# Antibody Fv variants against phosphocarrier protein HPr

Target, phosphocarrier protein HPr (Terrabacteria group): MKEITVTVVDPVGLHARPATVAVNAASKFKSEVKVSYKGRTVNMKSIMGVMSLGIPTQSEITISCEGDDEDSAVKTIEDVLRAQKVIA

Starting antibody Fv: VH: EVQLVESGAEVKKPGSSVKVSCKASGDTFSNYLESWVRQAPGQGLEWMGGIFPIVDFINYAQKFQGRVTITADESTSTAYMELSSLRSEDTAVYYCARLVTLRLSEGEYINVMDVWGQGTTVTVSS VL: QSALTQPASVSGSLGQSVTISCTGSSSDVGRGFAVSWYQQHPGKAPNLMIYDTNRASGVSNRFSGSKSGNTASLTISGLQAEDEADYYCSSDLDNDKTVFGGGTKLTVL

A model of the two together, with the target as the first chain:
Amino acid sequence: MKEITVTVVDPVGLHARPATVAVNAASKFKSEVKVSYKGRTVNMKSIMGVMSLGIPTQSEITISCEGDDEDSAVKTIEDVLRAQKVIA
Amino acid sequence: EVQLVESGAEVKKPGSSVKVSCKASGDTFSNYLESWVRQAPGQGLEWMGGIFPIVDFINYAQKFQGRVTITADESTSTAYMELSSLRSEDTAVYYCARLVTLRLSEGEYINVMDVWGQGTTVTVSS
Amino acid sequence: QSALTQPASVSGSLGQSVTISCTGSSSDVGRGFAVSWYQQHPGKAPNLMIYDTNRASGVSNRFSGSKSGNTASLTISGLQAEDEADYYCSSDLDNDKTVFGGGTKLTVL
């Protein structure tokens, strides 16, 4: 298992279009991908799950990847979210 | 309170298309995933796909990929399911349903269909 | 993608208890095996009864859900005539896809 802790900086938080960016990035990998906020964890490949967390801007989240492609998954997801200015 | 009201029954010929509507009232239409489920006579429930308008998300069951198109019109709070190239085995009741996320235990969630339309009977006669 | 397996039918006498099983190979990534249960009377839309092990709002406490491993169970105690219906389990898959079990017809004797 590999994980990172990052800060959401998109002004709307992890909602709407930023949430879709996150889900699409996570969905490209075979690894289990989870996102955690304030002790709540959901499947990051689920738009319903991610939206349900209600993550506001400036929130700290943890993204975890577990599987054969976990190293490339965590790196790529972080790179995509940073490039799209979803995270710092 | 959300209510889902579907369009009326349809009789169609093989090879044609059908478009069923699902109008939501009593809540914000774009804030949930609107799903489509069908049931052939004497058969079980079969998920077809869904749309989550606020995030521009659409998905389809593999079986219907290429024949089903799901759309939404937020100004009228109405979703549509169109099934093309109809065959007799497409004779069924077509339901729309609201998919929502419910909290289970600390940090866990499940998606459920908590509100259903009344169903639209589509008959495909040869 | 996993299939959900239910018995085709179950029966029980008035006042007795019955249990309907739902077995899957896996569920959505990021949570354990969990299903929802729907009751459907003839000619009617399905109605949500149980989500995981919790009753939906307004559902009688005669209905309960449980699970062990990859098997979920719906138990109906104190069987009444109106419990005669079809029962479906449902599970979430990745990318917000949904799968239903084949359904179980409950006959109240």
């Amino acid at each position: 298992m590999k994980e990172i802790t990052v800060t959401v900086v998109d002004p709307v938080g992890l909602h709407a279009r930023p949430a879709t960016v996150a889900v699409n990035a996570a969905s490209k990998f075979k690894s289990e991908v989870k996102v955690s906020y304030k002790g709540r964890t959901v499947n990051m490949k689920s738009i319903m799950g991610v939206m349900s967390l209600g993550i506001p801007t400036q929130s700290e989240i943890t993204i975890s990847c577990e599987g054969d492609d976990e190293d490339s998954a965590v790196k790529t997801i972080e790179d995509v979210l940073r490039a799209q200015k979803v995270i710092a | 309170e959300v209510q889902l009201v579907e369009s009326g029954a349809e009789v169609k010929k093989p090879g044609s298309s059908v478009k069923v509507s699902c109008k939501a009232s009593g809540d914000t239409f774009s804030n949930y995933l609107e799903s489509w489920v069908r049931q052939a006579p004497g058969q079980g429930l079969e998920w077809m796909g869904g749309i989550f308008p606020i995030v521009d998300f659409i998905n389809y069951a593999q079986k219907f990929q290429g024949r089903v198109t799901i759309t939404a019109d937020e100004s009228t709070s109405t979703a549509y399911m169109e099934l093309s190239s109809l065959r007799s085995e497409d004779t069924a009741v077509y339901y729309c349903a609201r998919l929502v996320t419910l909290r289970l235990s600390e940090g866990e969630y499940i998606n459920v269909m908590d509100v259903w339309g009344q169903g639209t009977t589509v008959t495909v006669s040869s | 993608q996993s299939a959900l397996t239910q018995p085709a039918s179950v029966s029980g006498s008035l006042g007795q208890s019955v249990t309907i099983s739902c077995t899957g190979s896996s569920s959505d990534v990021g949570r354990g095996f969990a299903v929802s249960w729907y009751q459907q009377h003839p000619g009617k839309a399905p109605n949500l009864m149980i989500y995981d092990t919790n009753r939906a709002s307004g559902v009688s406490n005669r209905f309960s859900g449980s699970k062990s491993g990859n098997t979920a169970s719906l138990t109906i105690s104190g069987l009444q005539a109106e419990d005669e219906a079809d029962y479906y389990c449902s599970s979430d898959l990745d990318n917000d896809k949904t799968v239903f079990g084949g359904g179980t017809k409950l006959t109240v004797l």

All structures described here were computed, and the binding outcomes were predicted from them rather than measured.

## CDR-H3 and the light-chain loops

Step 1 changed G to N at position H:107 (H: and L: mark the sequentially numbered heavy and light chains; target residues have no prefix). The glycine had only grazed G39, R40 and T41. The model suggested higher affinity, and the variant became the current lead. H:N107 hydrogen-bonded to T41, and H:E106 gained a backbone bond to the same residue. This anchoring probably outweighed the loss of the L:N95 backbone bond to K45 and of L:D96 packing against I47.

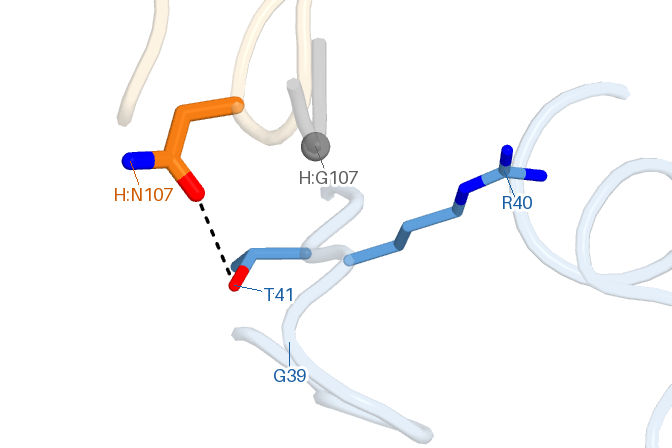
G to N at position H:107 beside G39, R40 and T41, with the old residue gray, the new one orange and the target's residues blue. Dashes in these pictures mark polar contacts in a single prediction; the text counts only contacts that most of the models share.

Step 2 combined N to I at position H:111 with D to Q at position L:96. Both old residues had rested against M48, and L:D96 had hydrogen-bonded to S46 and the backbone of I47 and M48. In predicted binding, the variant was far inferior to the current lead. It could not be placed reliably on the target. The longer, neutral glutamine may have disrupted the aspartate's bonds, but either edit could have been responsible.

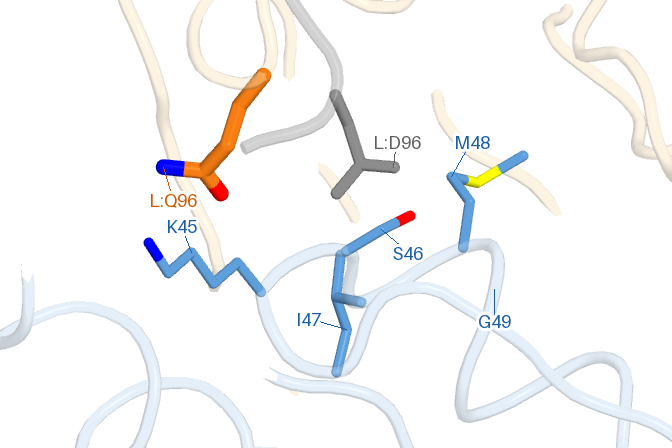
D to Q at position L:96, overlaid on the earlier design's pose beside K45 through G49.

Step 3 paired R to N at position H:103 with V to D at position L:29. H:R103 had lain against R40 despite their like charges, while L:V29 had no stable contact in the current lead. Modelled engagement of the target waned. H:N103 hydrogen-bonded to R40, L:D29 met N43 and H:I54 reached A16, gains that did not explain the decline.

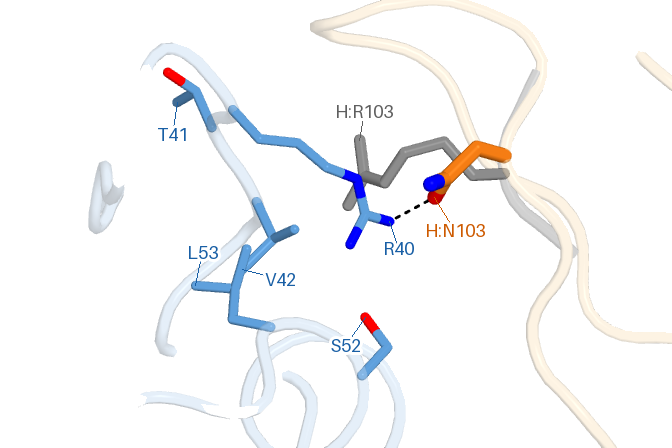
R to N at position H:103, with R40, T41, V42, S52 and L53.

Step 4 changed N to P at position H:111, which had touched M48. Binding was computed to be much weaker than that of the current lead, and no dependable complex emerged. Proline restricts the backbone and lacks an amide hydrogen, so it may have distorted CDR-H3.

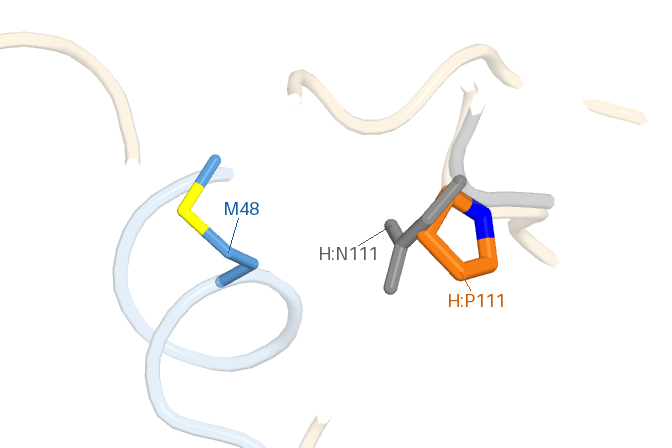
N to P at position H:111, next to M48.

Step 5 introduced E to R at position H:106 and T to I at position L:98. H:E106 had shared a backbone bond with T41, whereas L:T98 had no lasting target contact. The pair was likely a major setback. The model settled on no trustworthy binding orientation, leaving no contacts from which to assign a cause.

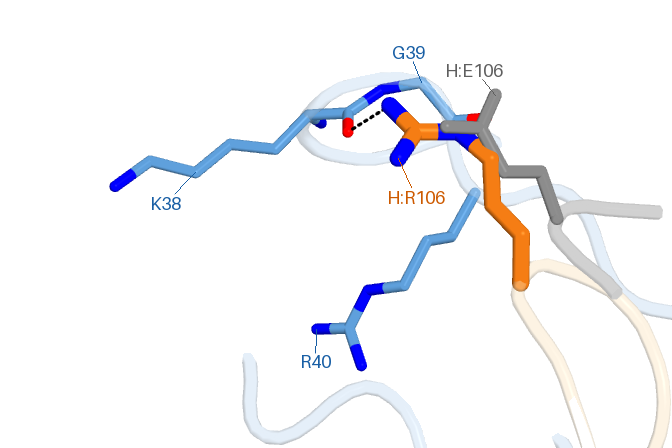
E to R at position H:106, near K38, G39 and R40.

Step 6 changed D to N at position L:96, the residue bonded to S46 and the I47 and M48 backbone. The model indicated far lower affinity than for the current lead and could not position the variant with confidence. Asparagine is nearly the same size as aspartate, which suggested that the site depended on a charged carboxylate accepting hydrogen bonds from the target's backbone.

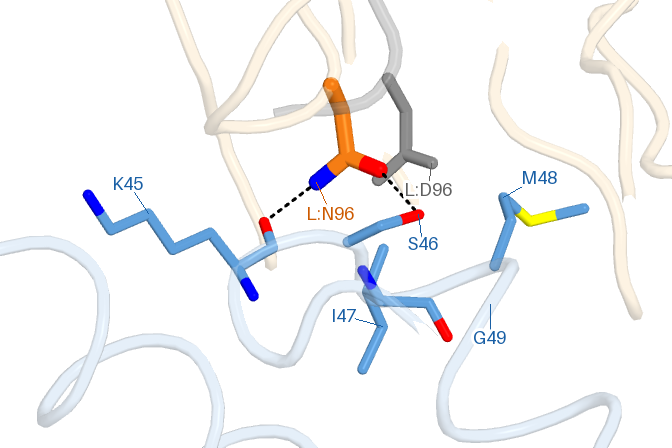
D to N at position L:96, beside K45 through G49.

## The target strand from R40 to N43

Step 7 changed Y to V at position H:109, where tyrosine had contacted V42 and G49. The edit presumably made a superior binder, and it joined H:N107 in the current lead. Valine kept only the V42 contact, while L:D94 gained packing and a salt bridge with K45, and L:N95 recovered its backbone bond there. The smaller side chain may have let CDR-L3 settle closer to the target.

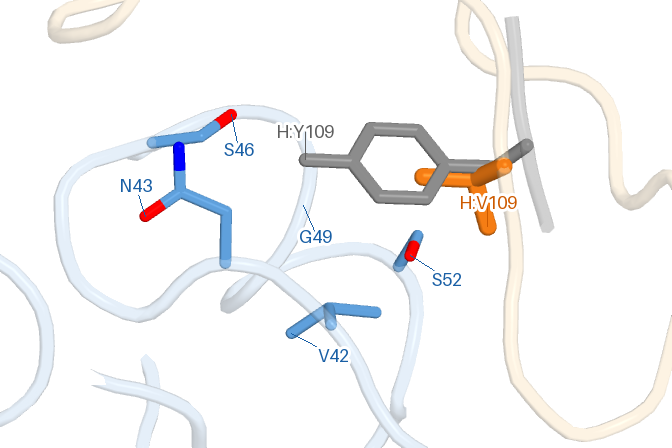
Y to V at position H:109, with V42, N43, S46, G49 and S52.

Step 8 made a single edit, E to R at position H:106. In the current lead, the glutamate had formed a salt bridge with R40 as well as its T41 backbone bond. Predicted engagement persisted essentially unchanged, and the edit was not kept. Arginine preserved the T41 bond and bonded to the G39 backbone, perhaps offsetting the lost bridge. This cast suspicion on the L:98 edit in step 5, although the backgrounds differed.

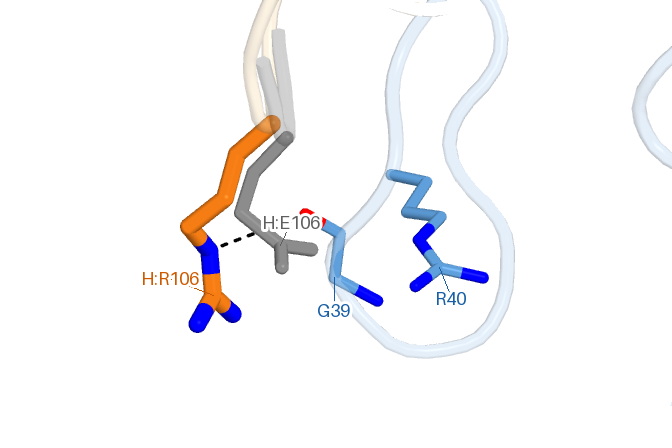
E to R at position H:106, beside G39 and R40.

Step 9 changed R to Q at position H:103, removing the positive side chain that had leaned on R40. Computed binding was far weaker than that of the current lead. Glutamine hydrogen-bonded to R40 but no longer packed against it. Arginines can stack through their flat guanidinium groups, and that contact may have been worth more than relief from charge repulsion.

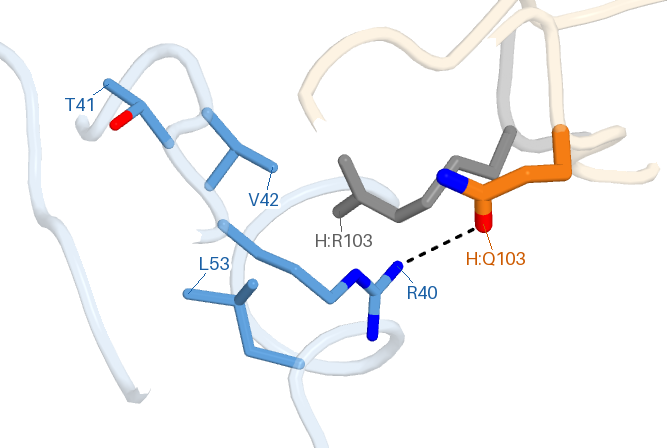
R to Q at position H:103, with R40, T41, V42 and L53.

## CDR-H2 and the two CDR3 loops

Step 10 combined F to H at position H:52 with N to D at position L:95. H:F52 had covered I47, M48 and M51, and L:N95 had bonded to S27 and the K45 backbone. The pair was likely a wash, and the current lead stood. Histidine only brushed the hydrophobic patch, while aspartate retained the S27 bond and the backbone pairing with K45. M48 lost H:L99 as a partner but gained H:N31, possibly in compensation.

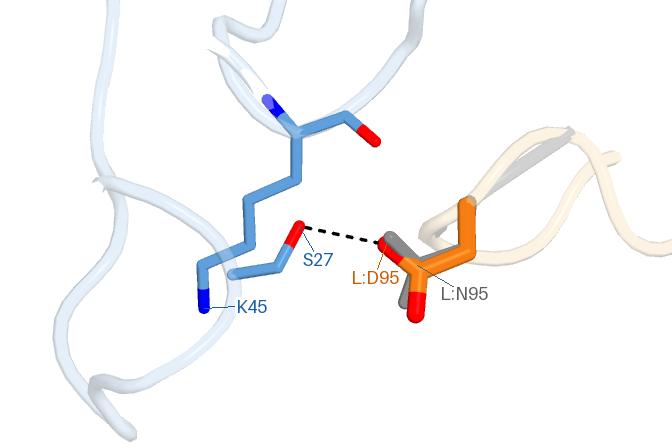
N to D at position L:95, with S27 and K45.

Step 11 changed R to E at position H:103, reversing the charge that had lain against R40. The model put affinity below that of the current lead. Glutamate formed no salt bridge or other persistent target contact. The bonds from H:E106 and H:N107 to T41 also disappeared, as did H:L99 packing against M48, suggesting that arginine had helped hold the whole loop in place.

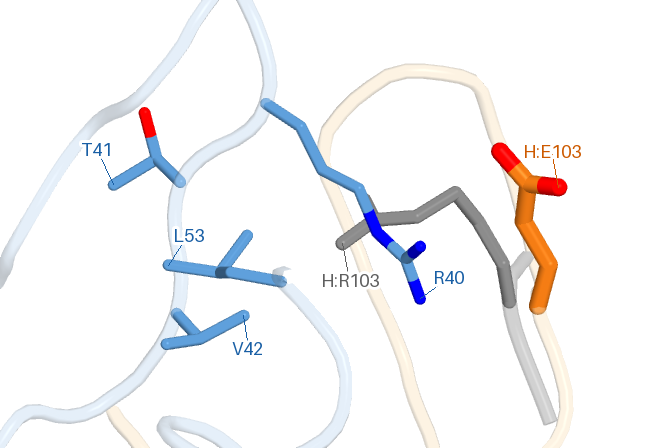
R to E at position H:103, with R40, T41, V42 and L53.

Step 12 changed V to Q at position H:55, which had touched A16, I47 and M51. Predicted binding was on par with the current lead, so valine stayed. Glutamine kept those contacts and bonded to the A16 backbone, while its own backbone bonded to T20. The cost of stripping water from a polar group may have cancelled the gain.

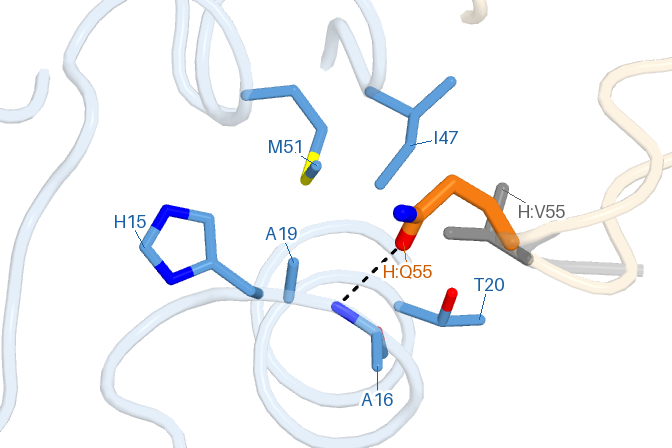
V to Q at position H:55, with A16, T20, I47 and M51.

Step 13 paired E to S at position H:106 with D to Y at position L:96. The glutamate had engaged R40 and T41, and the aspartate S46 through M48. Modelled engagement fell sharply relative to the current lead, with no credible bound arrangement. A bulky tyrosine probably could not replace the carboxylate, consistent with step 6, though the serine's share was not isolated.

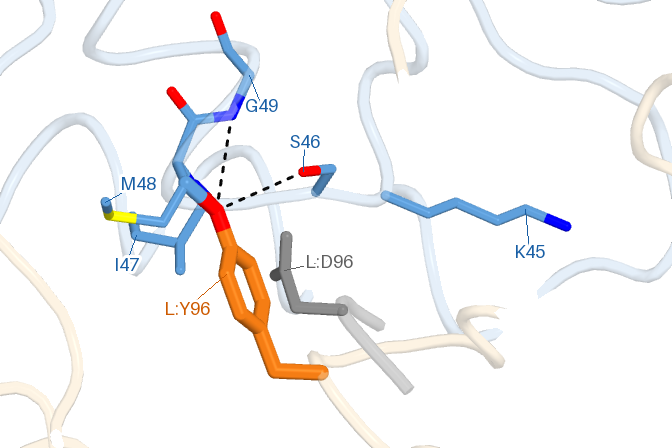
D to Y at position L:96, beside K45 through G49.

## The surface around I47 and M48

Step 14 changed N to Y at position H:111, where asparagine by then only skimmed S46 and M48. Binding was predicted to be weaker than that of the current lead. Tyrosine packed against S46, M48 and G49 and hydrogen-bonded to S46 and the G49 backbone. However, H:V109 lost V42 and L:N95 lost a bond to the K45 backbone, so the ring may have made room by displacing its neighbours.

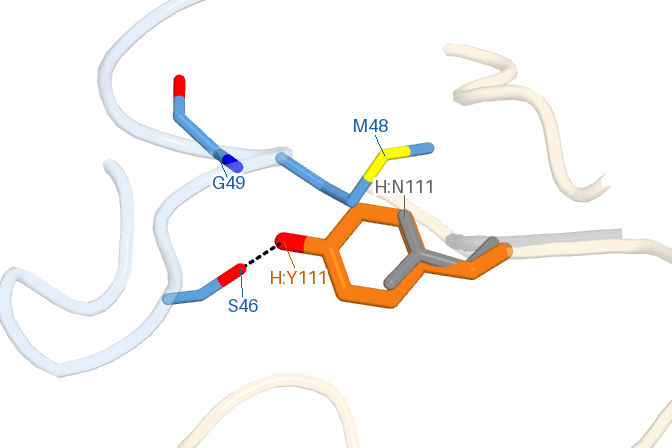
N to Y at position H:111, with S46, M48 and G49.

Step 15 changed F to H at position H:57, a packing partner of I47. The edit was likely a setback for the current lead. Histidine still reached I47, but L:N95 lost a bond to the K45 backbone. The more polar ring was probably a poorer match for the target's aliphatic side chain.

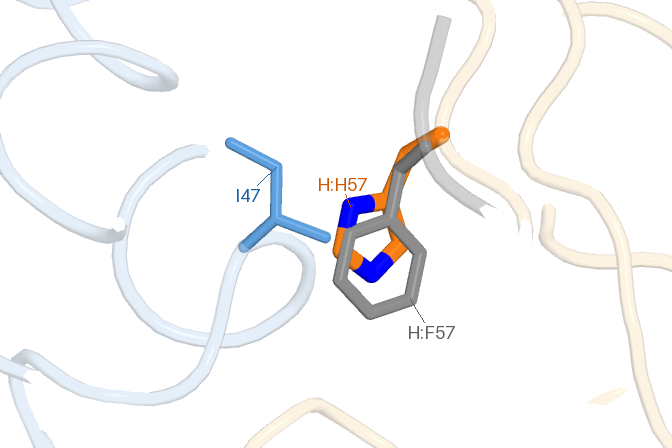
F to H at position H:57, next to I47.

Step 16 changed F to W at position H:52, which had sat against I47, M48 and M51. The model left affinity about where it was, and the current lead kept phenylalanine. Tryptophan touched the same residues, so its extra bulk was apparently tolerated without adding useful contact.

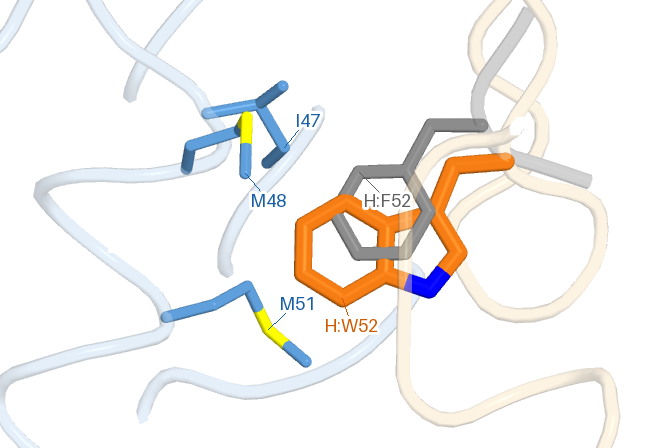
F to W at position H:52, with I47, M48 and M51.

Step 17 changed N to D at position H:111, in light contact with S46 and M48. In expected binding, the variant was far inferior to the current lead, and its placement on the target was uncertain. Because size hardly changed, the likely problem was a negative charge near hydrophobic M48 and the segment already engaged by L:D96.

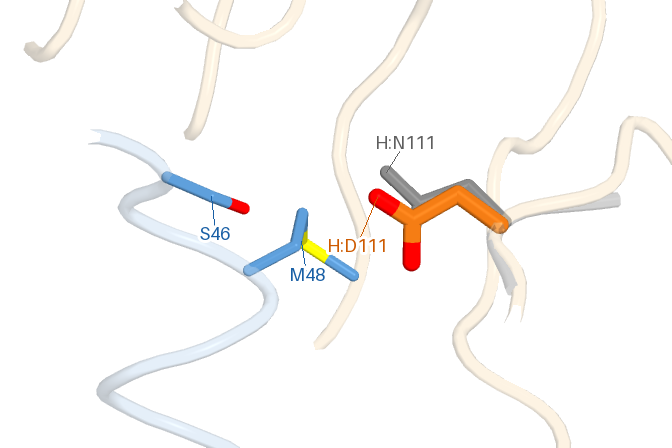
N to D at position H:111, beside S46 and M48.

Step 18 combined E to R at position H:34 with L to I at position H:99. H:E34 had made no consistent target contact, and H:L99 had packed against M48. Predicted engagement intensified, and both edits entered the current lead. H:R34 likewise had no stable contact and H:I99 only grazed M48, so the contacts did not explain the gain. An indirect effect on loop shape was possible, but neither edit could be credited alone.

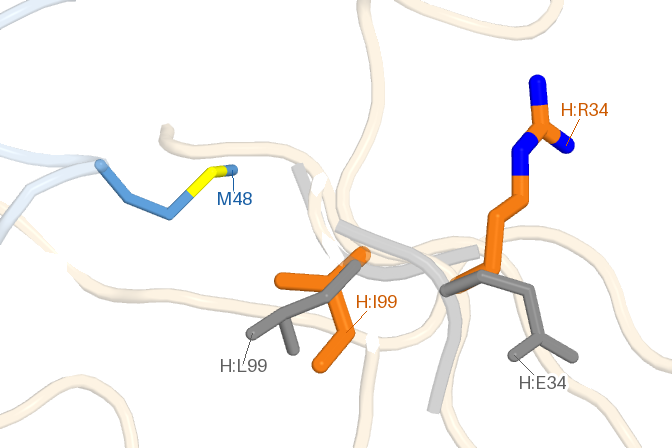
L to I at position H:99 and E to R at position H:34, shown with M48.

## The interface as a whole

The best design came from step 18 and carried E to R at position H:34, L to I at position H:99, G to N at position H:107 and Y to V at position H:109. It was predicted to bind far better than the start, through a confidently modelled interface.

Its sequence: VH: EVQLVESGAEVKKPGSSVKVSCKASGDTFSNYLRSWVRQAPGQGLEWMGGIFPIVDFINYAQKFQGRVTITADESTSTAYMELSSLRSEDTAVYYCARIVTLRLSENEVINVMDVWGQGTTVTVSS VL: QSALTQPASVSGSLGQSVTISCTGSSSDVGRGFAVSWYQQHPGKAPNLMIYDTNRASGVSNRFSGSKSGNTASLTISGLQAEDEADYYCSSDLDNDKTVFGGGTKLTVL

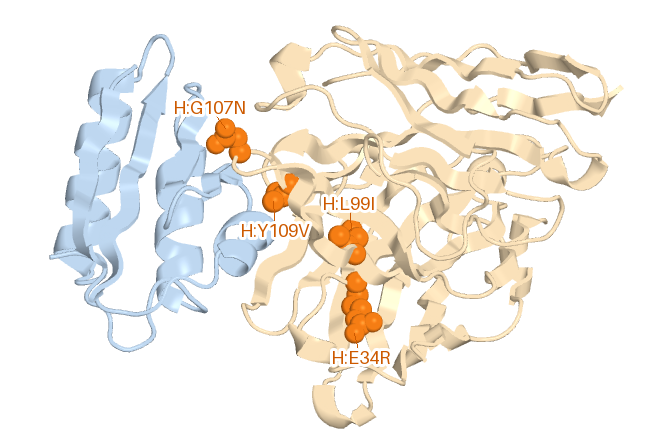
The final complex, with the target pale blue, the binder pale orange and side chains that differ from the start as orange spheres.

The predictions favored hydrophobic cover for the target's A16, I47, M48 and M51, supplied by H:L33, H:F52, H:V55 and H:F57. Positions H:52 and H:55 tolerated alternatives, whereas H:57 preferred phenylalanine to histidine. Next to this patch, they favored aspartate at L:96 for S46 and the I47 and M48 backbone, supported by L:D94 at N43 and K45 and a small polar residue at L:95 for S27.

Along the target's strand, they favored arginine at H:103 against R40, asparagine at H:107 and the H:106 backbone bonded to T41, and a compact valine at H:109 against V42. H:R34 and H:I99 were supported only as a pair.

They argued against replacing L:D96, exchanging H:R103 to relieve its apparent charge clash, or putting proline, a bulky ring or a negative charge at H:111. New hydrogen bonds alone did not reliably improve predicted binding, particularly when existing packing was lost.